Scientist: What surface of the target, a vertebrate low molecular weight phosphotyrosine protein phosphatase, does this nanobody cover?

Colleague: A patch of loops and adjoining helix, where aromatic and aliphatic side chains lie among charged ones. The structures are models, and any gain, loss or tie in binding is a computed verdict, never a measurement.

Scientist: The target sequence is: MKRRVLFVCFGNTCRSPMAEAIFKKLVAERGISDQWDADSAGTSNFALGCQPDNRALGCLARHGLSSNHRGRQITKSDFMEFDYIFCMDTRNLSLLEQFSKDFVNAKAHPLLLGSLDPHEELIISDPFNGGSREYERAYEQCLRCIQAFLSTHS

The starting nanobody, numbered sequentially rather than by an antibody scheme, is: QVQLQESGGGLVQAGGSLRLSCAASGRTFSTYMFGWFRQAPGKEREFVAAINSGGDRSNYADSVKGRFTISRDNAKNTVYLQMNSLKPEDTAVYYCAAVDEESVLPYYEYWGQGTQVTVSS

Structure prediction before any mutation:
């Protein structure tokens, strides 16, 4: 049975699809794709059924990655089915905690992905109104956090 | 507490344009994200476009990207969908919907009644 990780941001177009793609790359490189599944979702319905933002896809492509993700909003069942739920900033966390506060027997509780960062950069800021540098920073933050996660969860 | 009314639908030839409007009433317009959805006969309702509360972020379904533009006018409490280069496959009832940008809900909170768009070949 695979362990399942869900990455969450506001729109499910930028940060969370990038984190999902990075996770899938790292588990493949470590030869453990048969032990892990990953997905991503938004706190909003901003991008239902849409591909990730072209700038996020561009950032992934510069690192040799791609994504076929289609945007979706997080649901109650995600808390029952995923082992880990990581979000990007304090706004994401607040909404997820409010949404899930009365869930009985939730398998996962929301945490900031940045809490795993060995550089201690807690917040993975929304790059939407930034340029390519903001997308690269978010990529690097997600990479560090996911590397740290996998190192402690073999 | 938010009521939505679409207008601007009608019959148009392929390649033509229409502008849909969604008039919103209620004191929560400025905090809400808006979306346009459409439903053709016998098909499931599908996402078309969305715009955030600030109006500075928008998103589009792949099938309409480059042809449709969503916008909002906070002074008029109105959301628009400018539809250009219309195709027969754009024929549908178009719905405006609103959701609190800070809400994580399984359902959209408010929906309009819909406006028919028919694109003839």
């Amino acid at each position: 049975m695979k362990r399942r990780v869900l990455f969450v941001c506001f729109g499910n177009t930028c940060r969370s699809p990038m984190a999902e793609a990075i996770f899938k790359k790292l588990v493949a490189e470590r030869g453990i794709s048969d032990q892990w599944d990953a997905d991503s979702a938004g706190t909003s319905n901003f991008a239902l059924g849409c591909q990730p933002d072209n700038r996020a896809l561009g950032c992934l492509a510069r690192h040799g990655l791609s994504s076929n993700h289609r945007g979706r909003q997080i649901t109650k069942s995600d808390f029952m089915e995923f082992d880990y739920i990581f979000c990007m900033d304090t706004r994401n966390l607040s909404l997820l905690e409010q949404f899930s506060k009365d869930f009985v027997n939730a398998k996962a509780h929301p945490l900031l992905l940045g809490s795993l960062d060995p550089h201690e950069e807690l917040i993975i800021s929304d790059p939407f109104n930034g340029g390519s540098r903001e997308y690269e920073r978010a990529y690097e933050q997600c990479l560090r956090c996911i590397q740290a996660f996998l190192s402690t969860h073999s | 507490q938010v009521q939505l009314q679409e207008s601007g639908g009608g019959l148009v030839q392929a390649g033509g344009s229409l502008r849909l409007s969604c008039a919103a009433s209620g004191r929560t317009f400025s905090t809400y994200m808006f979306g346009w959805f459409r439903q053709a006969p016998g098909k499931e309702r599908e996402f078309v476009a969305a715009i955030n509360s600030g109006g500075d972020r928008s998103n589009y379904a792949d099938s309409v990207k480059g042809r449709f533009t969503i916008s909002r006018d906070n002074a008029k409490n109105t959301v628009y969908l400018q539809m250009n280069s219309l195709k027969p496959e754009d024929t549908a009832v178009y719905y405006c919907a609103a959701v609190d940008e800070e809400s994580v809900l399984p359902y959209y909170e408010y929906w309009g009644q819909g406006t028919q768009v028919t694109v003839s070949s």

Each round mutates the current lead, the best design so far, and is compared with it. What does R57I do in the binder's CDR2?

Colleague: Predicted affinity is much lower. Arg57 lies against the target's Phe10, Phe46 and Phe128 and forms a salt bridge with Asp126. Isoleucine could suit the aromatic rings but cannot pair with the acid, which may be why the variant has no reliable pose.

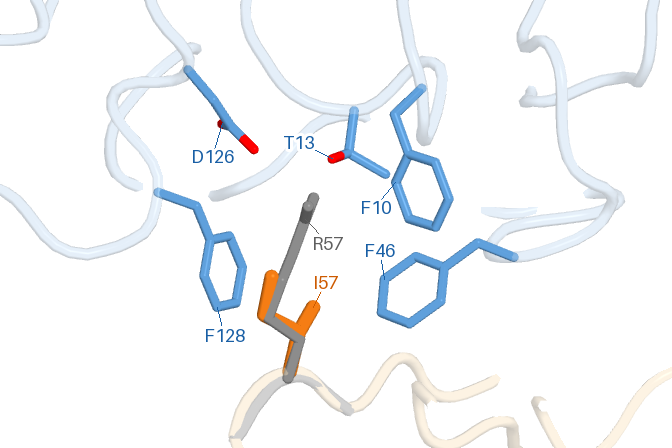
R57I overlaid on the earlier pose near Phe10, Phe46, Asp126 and Phe128, with the old side chain gray, the new one orange and target residues blue. Each close-up shows one of several predicted models, with close polar atoms joined by dashes; some don't hold up in repeat predictions, and the text doesn't count them.

Scientist: And N59D, in the same loop?

Colleague: It comes out far behind in the prediction. Asn59 rests against the target's Phe46 and Ala47. Aspartate has nearly the same shape, so the likely trouble is a charge beside nonpolar groups, or the loss of the amide's hydrogen bond donor. Its placement is too uncertain to say which.

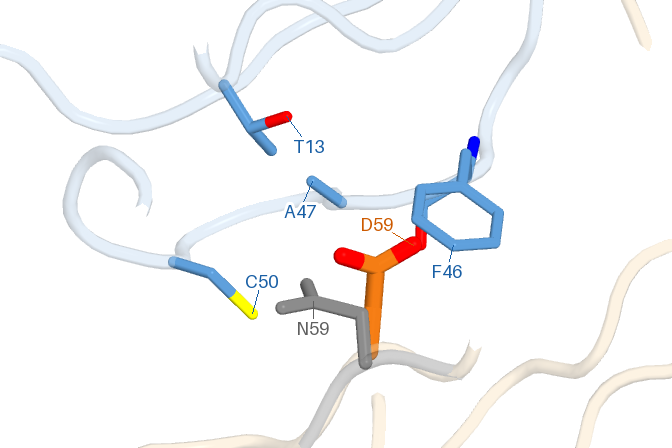
N59D overlaid on the earlier pose beside the target's Phe46 and Ala47.

Scientist: What about E101Q in CDR3?

Colleague: Predicted affinity is sharply lower. Glu101 touches the target's Phe10 and makes a salt bridge with Arg91. The glutamine variant has no dependable binding position, and since it keeps the length but drops the charge, the ion pair probably matters.

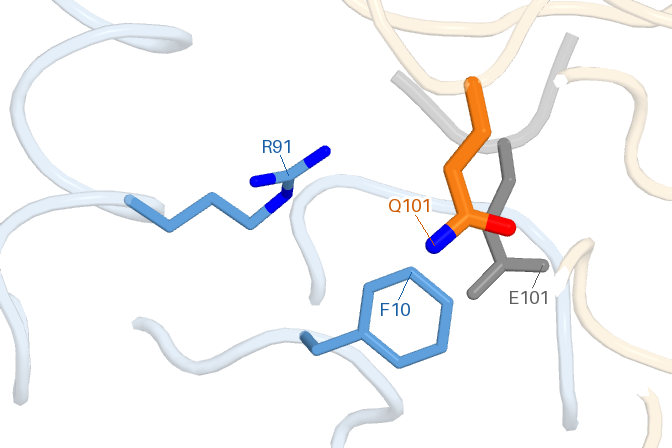
E101Q with the target's Phe10 and Arg91.

Scientist: How does V104T fare, further along CDR3?

Colleague: It comes out behind in the prediction. Val104 sits among the target's Thr43, Leu95 and Phe99, a largely hydrophobic pocket. Threonine swaps a methyl for a hydroxyl, presumably costly to bury there, and the modelled complex becomes uncertain.

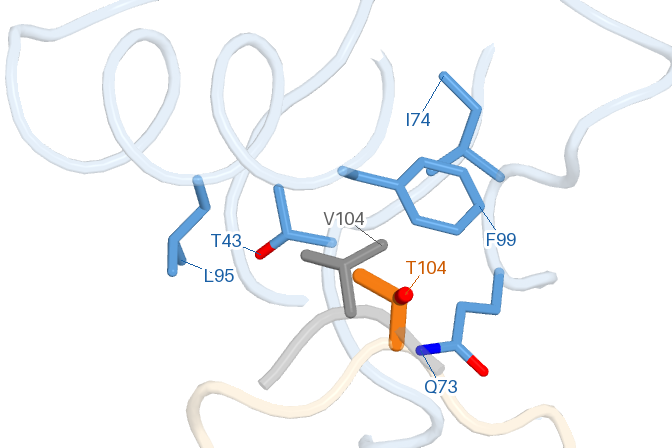
V104T among the target's Thr43, Leu95 and Phe99.

Scientist: And Y108I, also in CDR3?

Colleague: Predicted affinity is lower. Tyr108 leans on the target's Asn45 and hydrogen bonds to it. Isoleucine offers neither a flat ring nor a polar group, and no trustworthy pose emerges to show which is missed.

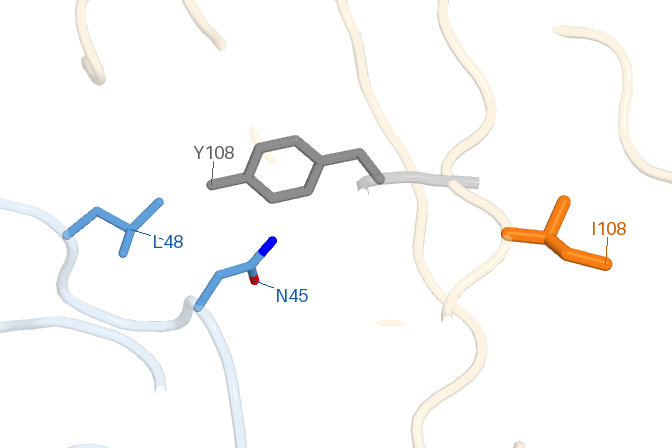
Y108I overlaid on the earlier pose near the target's Asn45 and Leu48.

Scientist: What happens with V104I?

Colleague: This comes out far ahead in the prediction and becomes the current lead. Isoleucine keeps valine's contacts with the target's Thr43, Leu95 and Phe99 and also reaches Gln73, Ile74 and Leu96. The extra carbon seems to fill spare room in the pocket. Elsewhere, the binder's Asn52 now meets the target's Phe10.

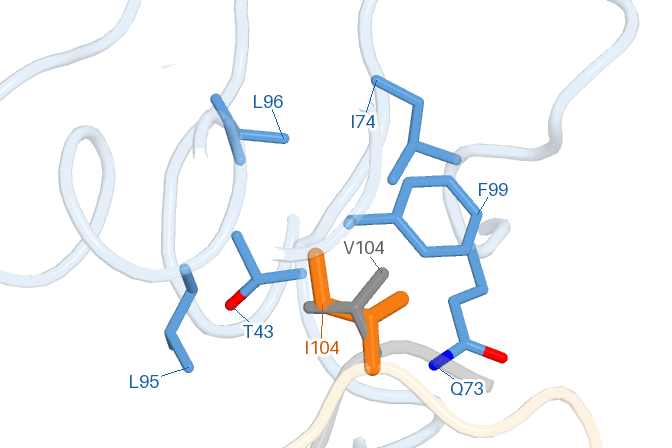
V104I among the target's Thr43, Gln73, Ile74, Leu95, Leu96 and Phe99.

Scientist: With Ile104 in place, what does R57K do?

Colleague: Predicted affinity is higher, so Lys57 joins Ile104 in the current lead. Lysine retains the salt bridge to the target's Asp126 and the contact with Phe128, while giving up Phe10 and Phe46 in this model. Arginine also sat close to the target's Arg15, and lysine does not, so relief of that repulsion may contribute.

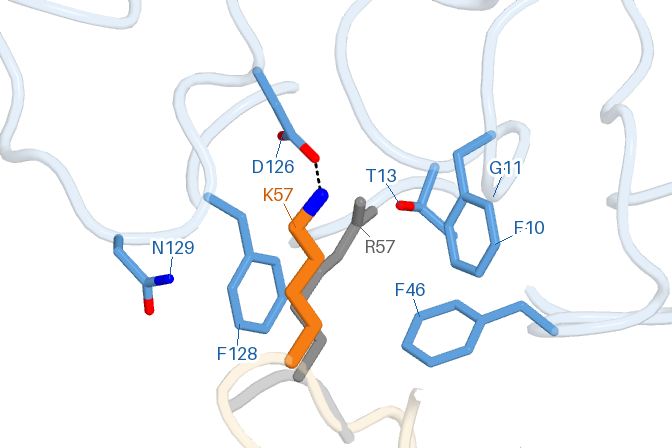
R57K near the target's Phe10, Phe46, Asp126 and Phe128.

Scientist: Then how does K57I compare?

Colleague: It falls far behind in the prediction, with no credible pose. Lys57 contacts the target's Phe128 and pairs with Asp126. Isoleucine has now fared badly in place of both basic residues, suggesting that hydrophobic contact cannot replace the charge.

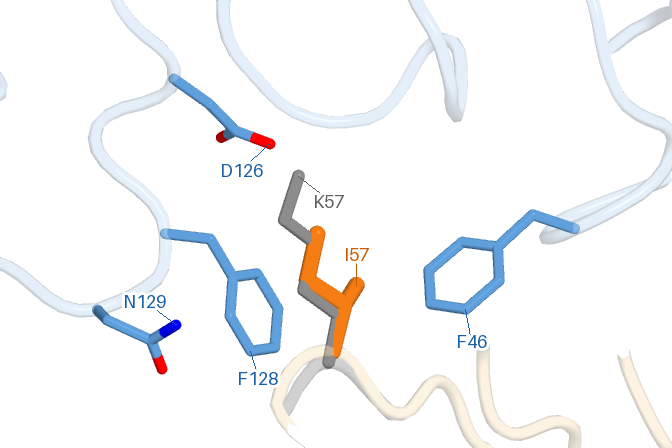
K57I overlaid on the earlier pose near the target's Asp126 and Phe128.

Scientist: What comes of I104S?

Colleague: Predicted affinity is much lower. Ile104 spans the target's pocket from Thr43 and Ile74 to Leu95, Leu96 and Phe99. Serine, small and polar, would probably leave much of that space empty, and the model cannot place the variant with confidence.

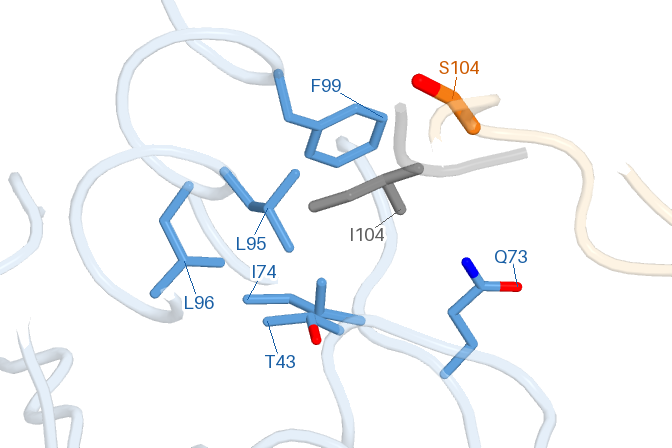
I104S among the target's Thr43, Ile74, Leu95, Leu96 and Phe99.

Scientist: And D56S, in CDR2?

Colleague: The prediction is about level, so Asp56 stays. Aspartate hydrogen bonds to the target's Asn129 through both side chain and backbone, and serine keeps the backbone link, which appears to suffice. The binder's Lys57 also gains contact with the target's Phe10 but comes near the like charge of Arg15, and those effects could offset each other.

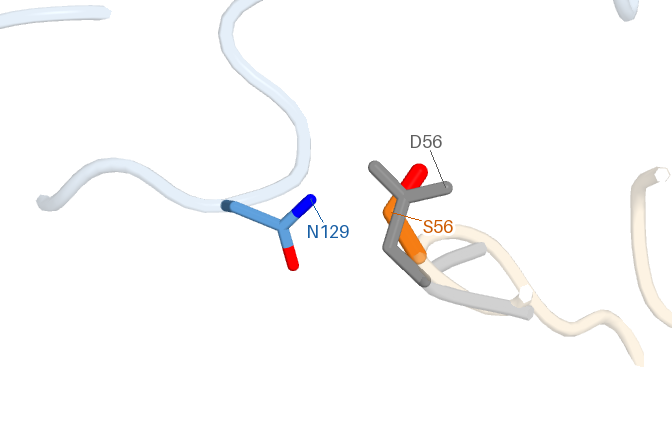
D56S beside the target's Asn129.

Scientist: What about Y107S in CDR3?

Colleague: Predicted affinity is essentially unchanged, and the current lead keeps Tyr107. Tyrosine only grazes the target's Asn45, as does serine, so the ring seems to add little to the interface.

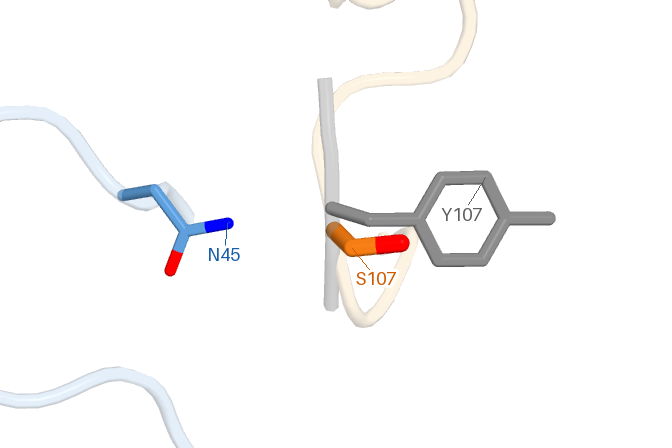
Y107S beside the target's Asn45.

Scientist: How does K57D turn out?

Colleague: Far behind in the prediction. Lysine's salt bridge with the target's Asp126 is no longer possible, and one acid would face another, with a shorter chain to offer Phe128. Repulsion is a reasonable inference, although there is no firm pose to confirm it.

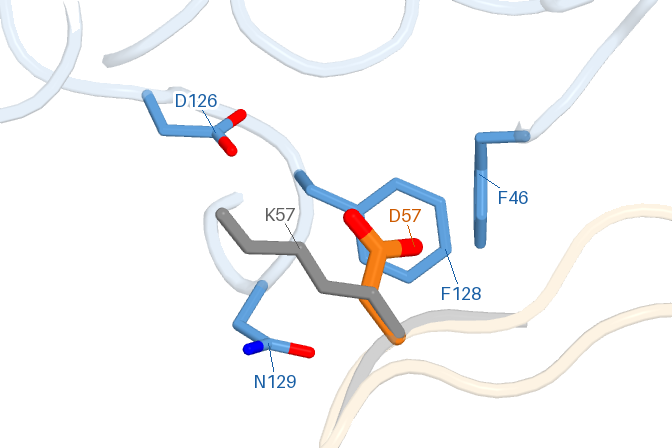
K57D overlaid on the earlier pose near the target's Asp126 and Phe128.

Scientist: And E102P, in CDR3?

Colleague: Predicted affinity is much lower. Glu102 only brushes the target's Arg91, Leu95 and Gln98, and proline still brushes Arg91 and Leu95, so direct contacts hardly explain it. The binder's Ile104 loses touch with the target's Ile74, though Lys57 gains Phe10. Proline restricts the backbone and may unsettle the loop, and it also removes an acid near Arg91.

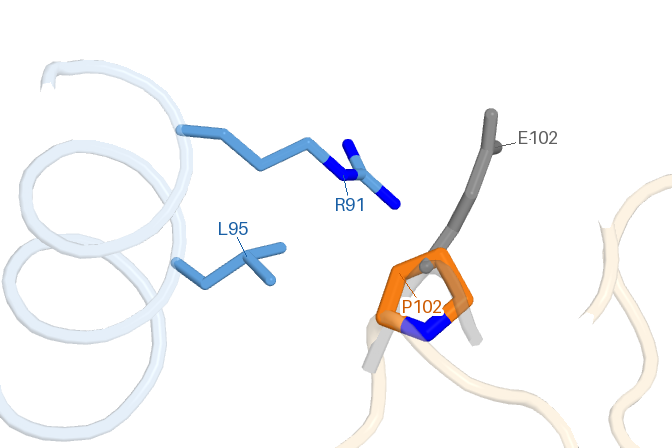
E102P near the target's Arg91 and Leu95.

Scientist: What does I104F do?

Colleague: It comes out a long way behind in the prediction. Phenylalanine still touches the target's Thr43, Ile74, Leu95 and Phe99 but loses Gln73 and Leu96. Hydrogen bonds also disappear, from the binder's Asn59 to the target's Phe46 backbone and from the binder's Leu105 backbone to Gln73. A new salt bridge between the binder's Glu102 and the target's Arg91 does not compensate. The ring is probably too bulky to let the nanobody seat as before.

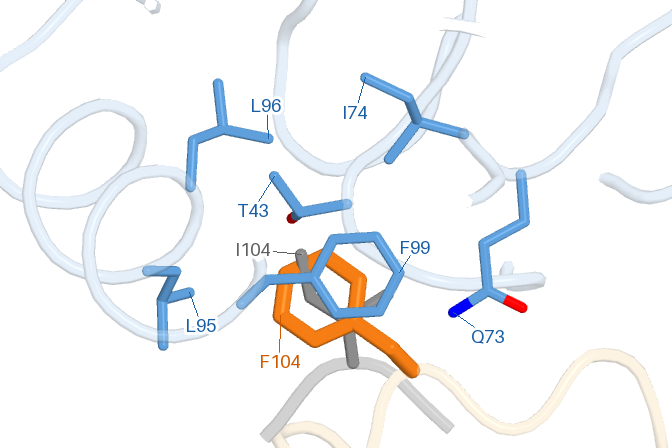
I104F among the target's Thr43, Gln73, Ile74, Leu95, Leu96 and Phe99.

Scientist: What about S58G, in CDR2?

Colleague: Predicted affinity is higher, and Gly58 is carried into the current lead. Serine and glycine both make only glancing contact with the target's Phe46 and Phe128, so the contacts do not account for the gain. Glycine's backbone freedom might help the neighbouring Lys57 and Asn59 settle.

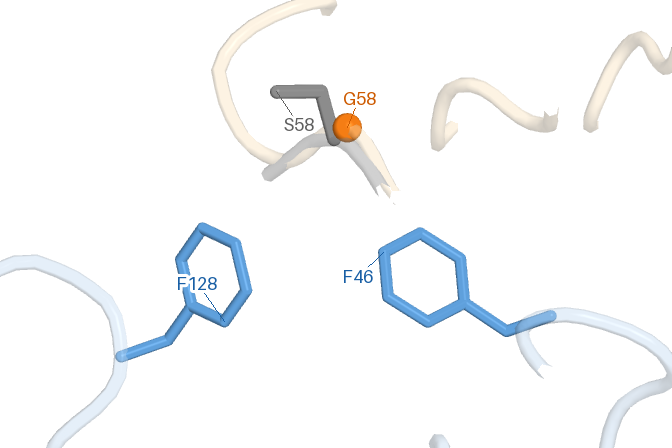
S58G near the target's Phe46 and Phe128.

Scientist: And Y108I on this background?

Colleague: It comes out far behind in the prediction, again without a reliable pose. Here Tyr108 rests against the target's Asn45 with no hydrogen bond, which suggests that the ring's size and shape matter in themselves.

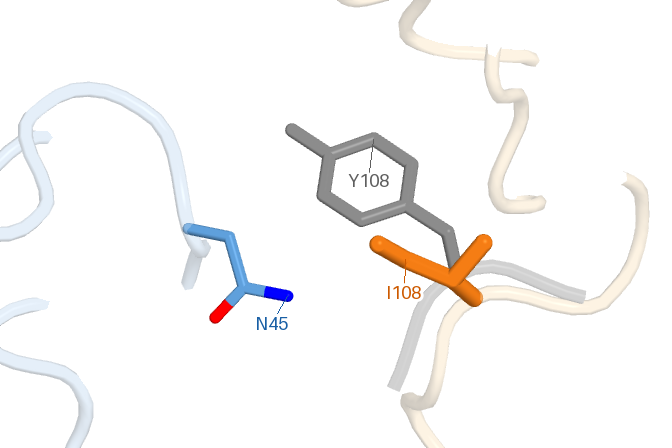
Y108I overlaid on the earlier pose beside the target's Asn45.

Scientist: Which design is best overall?

Colleague: The one combining V104I, R57K and S58G, whose predicted affinity is much higher than the start's and whose interface is confidently modelled. Its sequence is: QVQLQESGGGLVQAGGSLRLSCAASGRTFSTYMFGWFRQAPGKEREFVAAINSGGDKGNYADSVKGRFTISRDNAKNTVYLQMNSLKPEDTAVYYCAAVDEESILPYYEYWGQGTQVTVSS

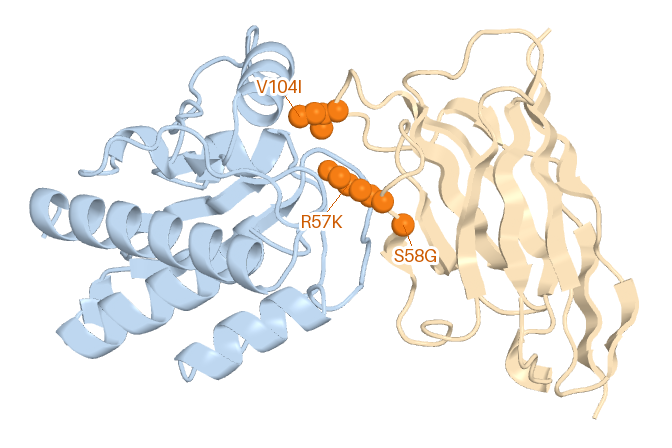
The final complex, with the target pale blue, the binder pale orange and side chains that differ from the start as orange spheres.

Scientist: So what does this target want from a binder?

Colleague: The predictions favor a medium-sized aliphatic side chain at binder position 104, with isoleucine fitting the pocket around the target's Leu95 and Phe99 best among those tried. They favor complementary charges too: a base at 57, preferably lysine, for the target's Asp126, and glutamate at 101 for Arg91, which the binder's Glu102 also pairs with in the final model. Around the target's Asn45 and Phe46, they favor tyrosine at 108, a neutral amide at 59 that can hydrogen bond to the target's backbone, and glycine at 58.

The binder's Met33, Phe47, Ala50 and Asn52 add contact, and its Asp62 pairs with the target's Arg70, but these are untested. Positions 56 and 107 tolerate serine. The changes to avoid, by these predictions, are polar or bulky aromatic residues at 104, loss of the charge at 57 or 101, aspartate at 59, proline at 102 and isoleucine in place of the ring at 108.